The target was arsenate reductase from Pseudomonadota, with this sequence: MITMFGIKNCDTIKKARKWLEVEGIEYQFHDYKKDGLSAEMLDSWVKDLGWEALVNKRGTTWRKLPDEVKESIDQASAIQIMIDNTSIIKRPLLIDGGERKLLGFKAEDYQNFINS

The starting design was a 93-residue minibinder: SEELLRMVLKQIEEDISDVFKDEAEELKRKGIELTPEKIEELREEGKKEEDETFSELIFFFEDYLTEEQQENFKKIFKKLFPAGFEQFVKDNQ

In silico complex, binder last:
């Protein structure tokens, strides 16, 4: 079972969901606000992808963090920041059976992911 | 209420404006020349930043928005607050 993680009102999420649906791929969508996010889930993602890859620094959520927090960020504080501000997490995140992880959306990447 | 929606939209406008201002200041600090080609790159990048900011702010405020307001958010916002990255580029030409 493929699960896509993110937030529902995001253009990239909508494009990724449409791609899967047009290709006839079964998937579940995990909305961070409705379905939650645990430290255990983040620990797994950080282990495979790294916290730097997961934290979105281009949005308003990052920009509104205190300067001291941004300057001293590390793995432990990044996990806590992502738990407290799930909109800061890069999306979509695609996970197949809890093992393979693909961050972001490009059609060629999704095609390779599905075919492998 | 309409007053709550207006307050939410004003906060979003301010956040989007801050994103564009900070990006421009960083480029000036780096000494990057604003050629026509660079301006086009900034327009494309500004659209991506705008989309990210909208997504985050809708997510933050979604409990105060109807489904219709969420679906039409960009349309409503752009109608009420047409200023955006293109206005910033014009103001700095």

The site on the target was largely basic and polar, comprising the stretches from I7 to K14 and from N56 to K64, together with K33, S87 and R91. Binder helix 2 lay across it, with helices 1 and 3 reaching its edges. All structures and binding effects were computed rather than measured.

The first trial introduced Q70I in helix 3, and binding was predicted to be far stronger than that of the starting design. The glutamine had hydrogen-bonded to target K8 and N9, whereas the isoleucine rested against N9. Nearby, binder E62 gained a hydrogen bond to target N9, and binder D63 a salt bridge to target K33. The benefit may have come partly from freeing N9 for another partner. Q70I was carried forward.

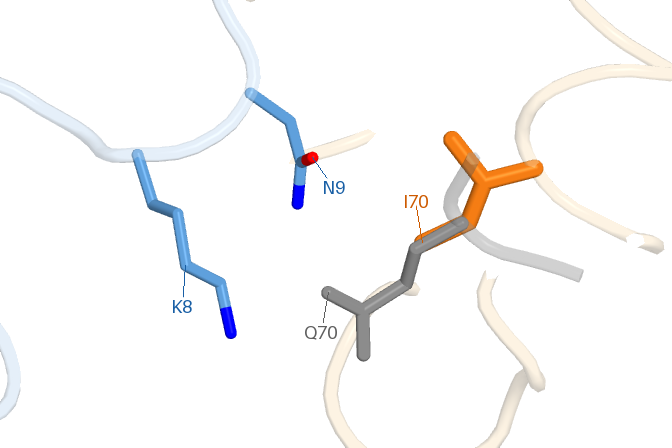
Q70I near target K8 and N9, with the old side chain in gray, the new one in orange and target residues in blue. Here and below, any dashes link polar atoms that lie close in one sampled model; only those that persist from model to model count as bonds in the text.

With E62P in helix 2, predicted affinity fell sharply. The glutamate had hydrogen-bonded to target N9 and formed a salt bridge with K33, and the variant could not be placed reliably on the target. Proline offers neither interaction and may also have distorted the helix.

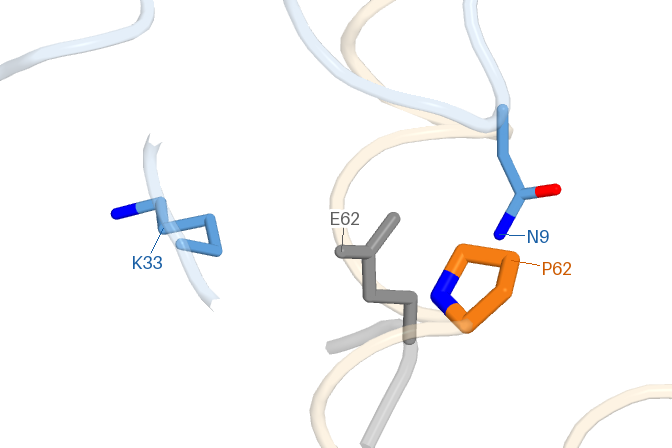
E62P with target N9 and K33.

Pairing F59I with F60L in helix 2 caused a large impairment in modelled binding. Binder I59 retained the phenylalanine's contacts with target I7 and K33 but no longer reached S87, and L60 lost a marginal contact with that serine. Binder I70 also left target N9. The aromatic ring at 59 may have filled this surface better, although neither mutation was tested alone.

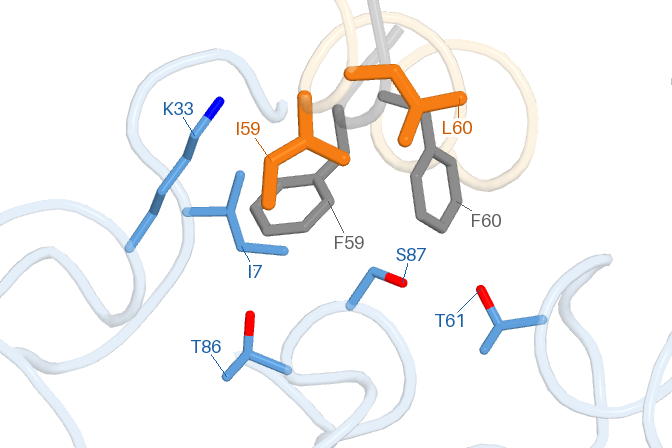
F59I and F60L with target I7, K33, T61, T86 and S87.

L27V in helix 1 left computed affinity essentially as it was. Neither side chain made a lasting contact with the target, consistent with a conservative exchange outside the interface. It was not retained.

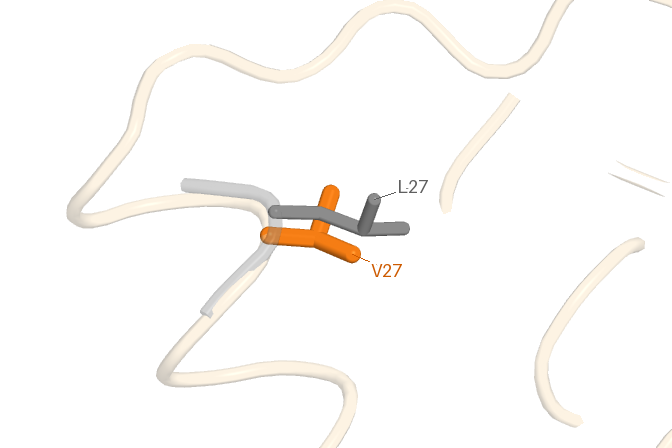
L27V, with no target residue near enough to be drawn.

When D18G and D22N were both present in helix 1, the binder's predicted hold stayed about the same. Position 18 still only grazed target R63, while binder N22 kept the aspartate's packing against R63 but lost its salt bridge. That charge pair appeared dispensable, at least in this combination. Neither mutation was kept.

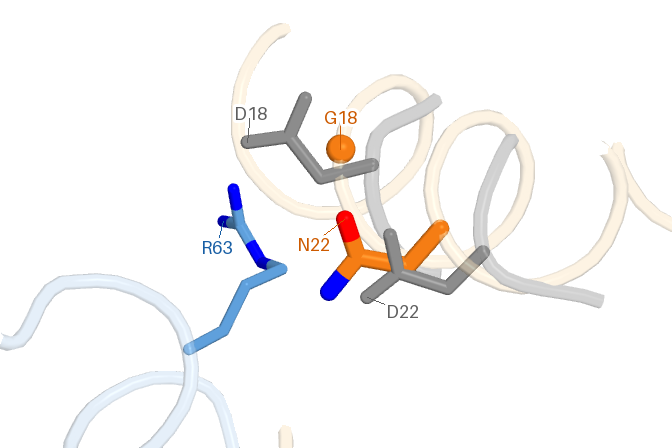
D18G and D22N with target R63.

Combining D15G and E23L in helix 1 gave much poorer computed binding than the best design so far. No dependable bound arrangement emerged. Binder D15 had lain against target T60 and paired with the charge of K64, whereas binder E23 had no regular partner. Losing the aspartate was therefore a plausible cause, though the two effects were not separated.

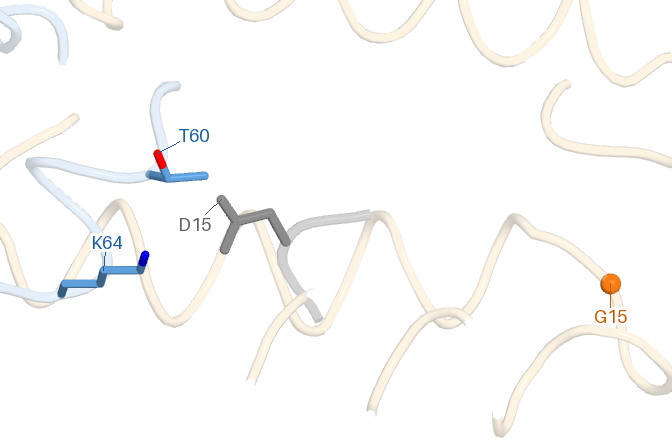
D15G laid onto the earlier design's pose, with target T60 and K64.

For the variant carrying E25K and E52D, binding was expected to be stronger than that of the best design so far. Position 25 in helix 1 remained outside the interface. In helix 2, E52 had formed a salt bridge with target R91. The shorter aspartate kept it and added a salt bridge to target R58, a hydrogen bond to N56 and a backbone hydrogen bond to R91. This suggested a better-seated carboxylate, although E52D was not tested alone. Both mutations were carried forward.

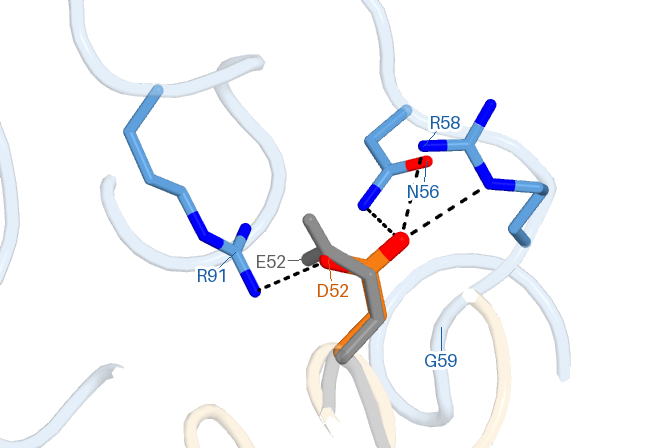
E52D with target N56, R58, G59 and R91.

Following D52L, modelled affinity decreased steeply. The binder no longer had a well-defined position on the target. Leucine is close to aspartate in size but cannot replace its polar side-chain bonds to target N56, R58 and R91, so shape alone seemed insufficient here.

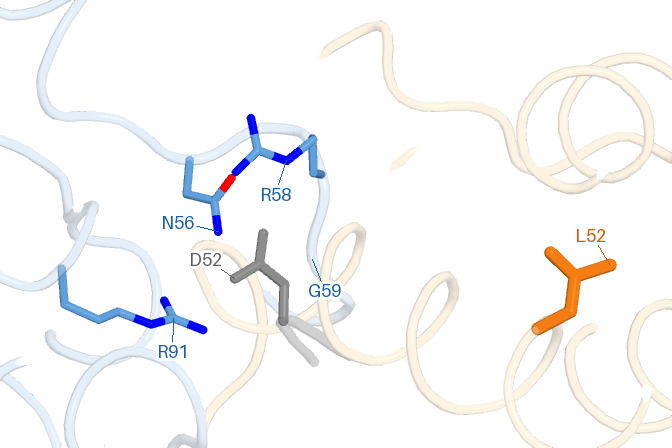
D52L laid onto the earlier design's pose, with target N56, R58, G59 and R91.

E62L brought a severe predicted impairment. By this stage the glutamate lay against target K8 as well as bonding to N9 and K33, and with leucine the bound arrangement became uncertain. Since leucine suits a helix, the result pointed to the missing carboxylate, a loss shared with E62P.

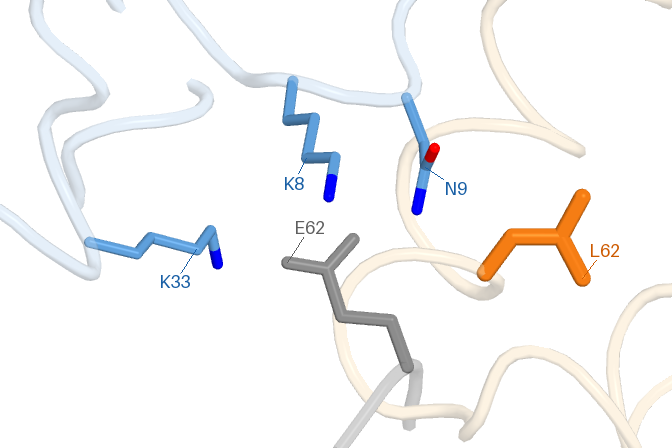
E62L with target K8, N9 and K33.

With P82K in helix 3, the binder's grip was predicted to remain much the same. Neither proline nor lysine engaged the target consistently, and added packing of binder D52 against target R58 brought no evident benefit. The mutation was not carried forward.

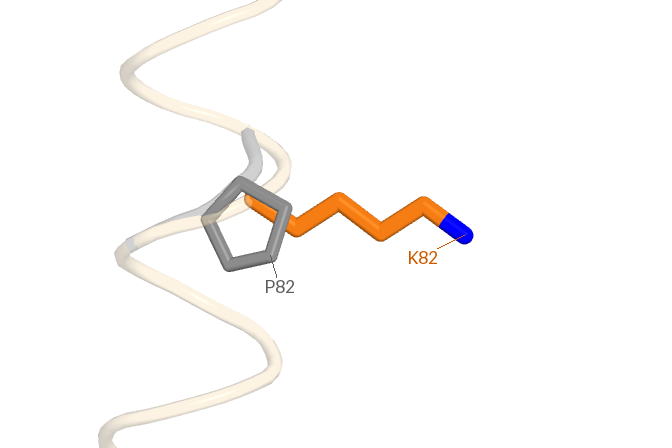
P82K, with no target residue close enough to be shown.

D52G greatly weakened computed affinity. Glycine removed the side chain that had linked target N56, R58 and R91, and no reliable complex was obtained. Extra flexibility in helix 2 may have contributed, but loss of the acid would explain both this result and that of D52L.

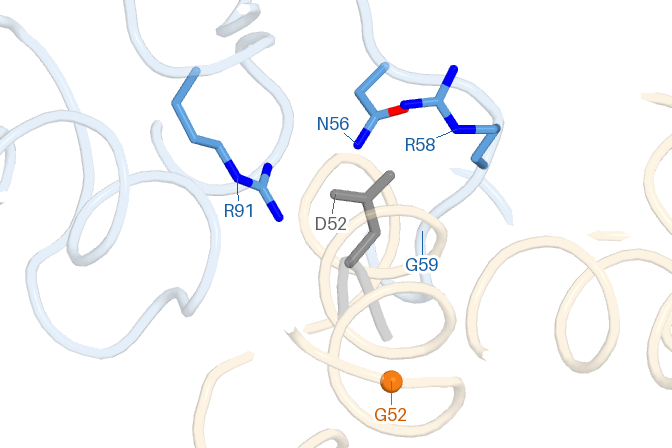
D52G laid onto the earlier design's pose, with target N56, R58, G59 and R91.

Modelled binding for D15Y was worse than for the best design so far. The tyrosine leaned against target T60 and K64 but gave up the aspartate's hydrogen bond to the former and salt bridge to the latter. Binder D52 and E56 also lost some contact with target R91. Aromatic packing appeared to be a poor substitute for a complementary charge.

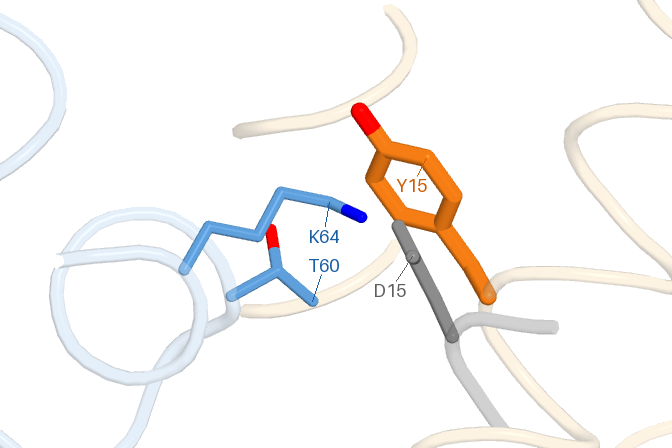
D15Y with target T60 and K64.

The E62Y variant was expected to bind far more weakly than the best design so far. Its placement on the target was unresolved. Tyrosine can form hydrogen bonds, but it is bulky and neutral, and like proline and leucine it presumably could not reproduce the glutamate's link between target N9 and K33.

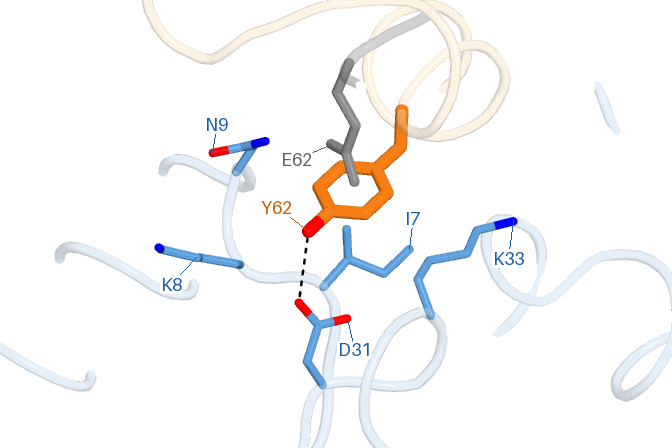
E62Y with target I7, K8, N9, D31 and K33.

After S55M in helix 2, predicted affinity dropped substantially. The serine had sat against target C10 and hydrogen-bonded to R91. Methionine touched both, along with target I7, but lost the hydrogen bond. Binder D15, D51 and D52 also lost hydrogen bonds, suggesting that the longer side chain disturbed the fit well beyond its own position.

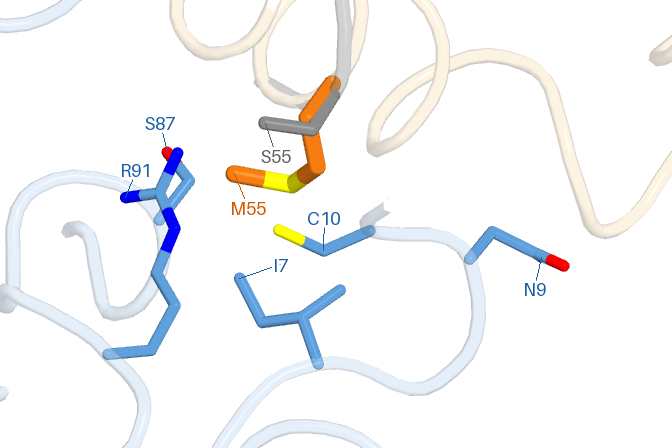
S55M with target I7, N9, C10, S87 and R91.

E56N in helix 2 amounted to an impairment in computed binding. The glutamate had formed a salt bridge with target R91 and hydrogen bonds to target N56, T61 and the backbone of T60 and T61, while fitting against G59 and S87. The binder's new asparagine made only hydrogen bonds to T61 and R91. A shorter, neutral side chain probably could not sustain the network.

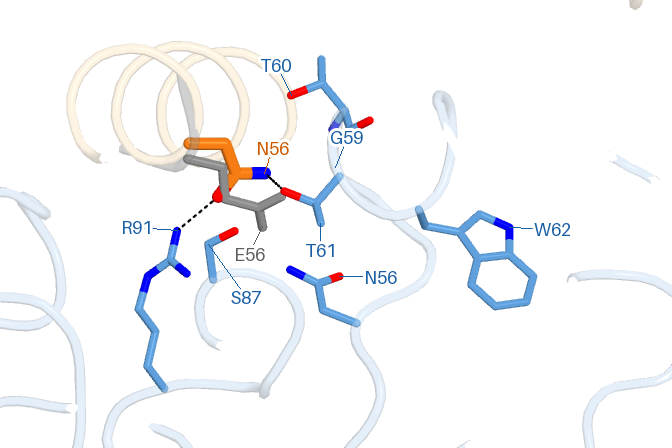
Binder mutation E56N with target N56, G59, T60, T61, W62, S87 and R91.

With L57H in helix 2, the binder's modelled hold loosened greatly. Leucine had only brushed target T60, and histidine made similarly faint contact with T60 and K64, so the local contacts did not explain the result. Elsewhere, hydrogen bonds to target T12 and T60 disappeared and salt bridges to target R58 formed, possibly reflecting a shift of the binder.

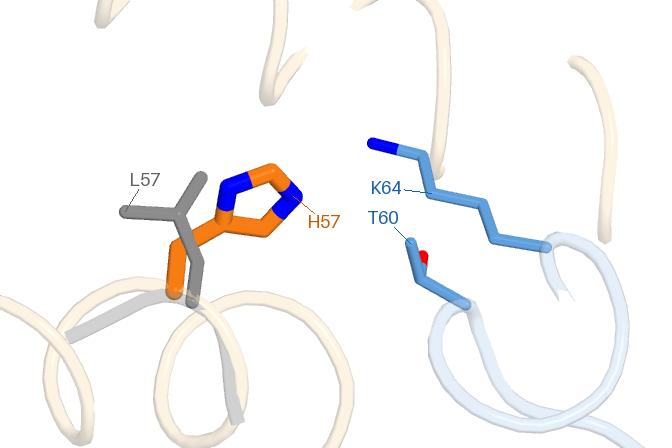
L57H with target T60 and K64.

D18V in helix 1 improved predicted affinity. The aspartate had scarcely reached target R63, whereas valine settled against target T60 and K64. Binder E23 also gained a salt bridge to target R63, although binder D15 and E56 each gave up a hydrogen bond. The threonine methyl group and the lysine's hydrocarbon chain likely offered a small nonpolar patch that neither aspartate nor glycine had used. D18V was retained.

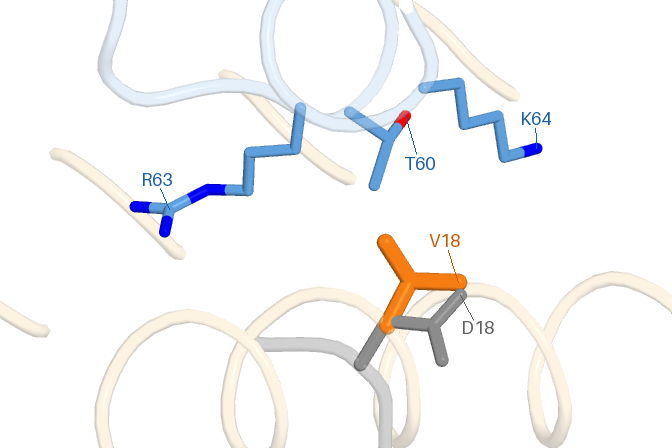
D18V with target T60, R63 and K64.

The best design overall combined D18V, E25K, E52D and Q70I, and was predicted to bind far better than the starting design, with a confidently modelled interface. Its sequence was: SEELLRMVLKQIEEDISVVFKDEAKELKRKGIELTPEKIEELREEGKKEEDDTFSELIFFFEDYLTEEQIENFKKIFKKLFPAGFEQFVKDNQ

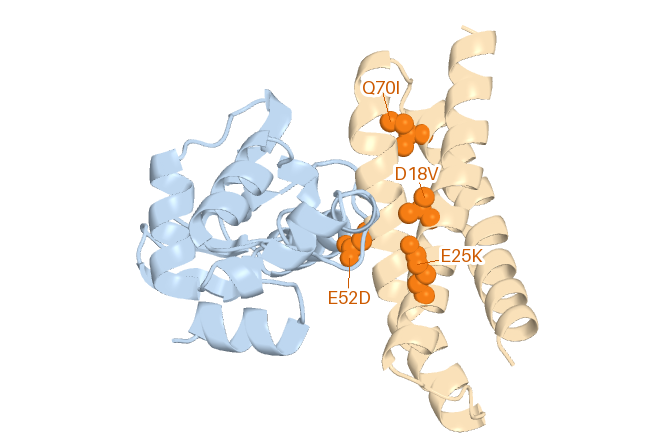
The final complex, with the target in pale blue, the binder in pale orange and the side chains changed by D18V, E25K, E52D and Q70I as orange spheres.

Taken together, the predictions favored a binder that met this basic site with precisely placed acids. On helix 2, these were an aspartate at 52 for target N56, R58 and R91, a glutamate at 56 for target T60, T61 and R91, and a glutamate at 62 for target N9 and K33. On helix 1, an aspartate at 15 paired with target K64. Among the acids, the preferred designs kept a small polar serine at 55, leucine at 57 and, on less direct evidence, phenylalanine at 59. Branched nonpolar side chains suited the edges, with valine at 18 against target T60 and K64 and isoleucine at 70 against target N9, while binder positions 22, 27 and 82 tolerated the changes tried. The predictions argued against removing the charge at 15, 52, 56 or 62, adding bulk at 55, placing histidine at 57, or replacing both aromatic rings at 59 and 60.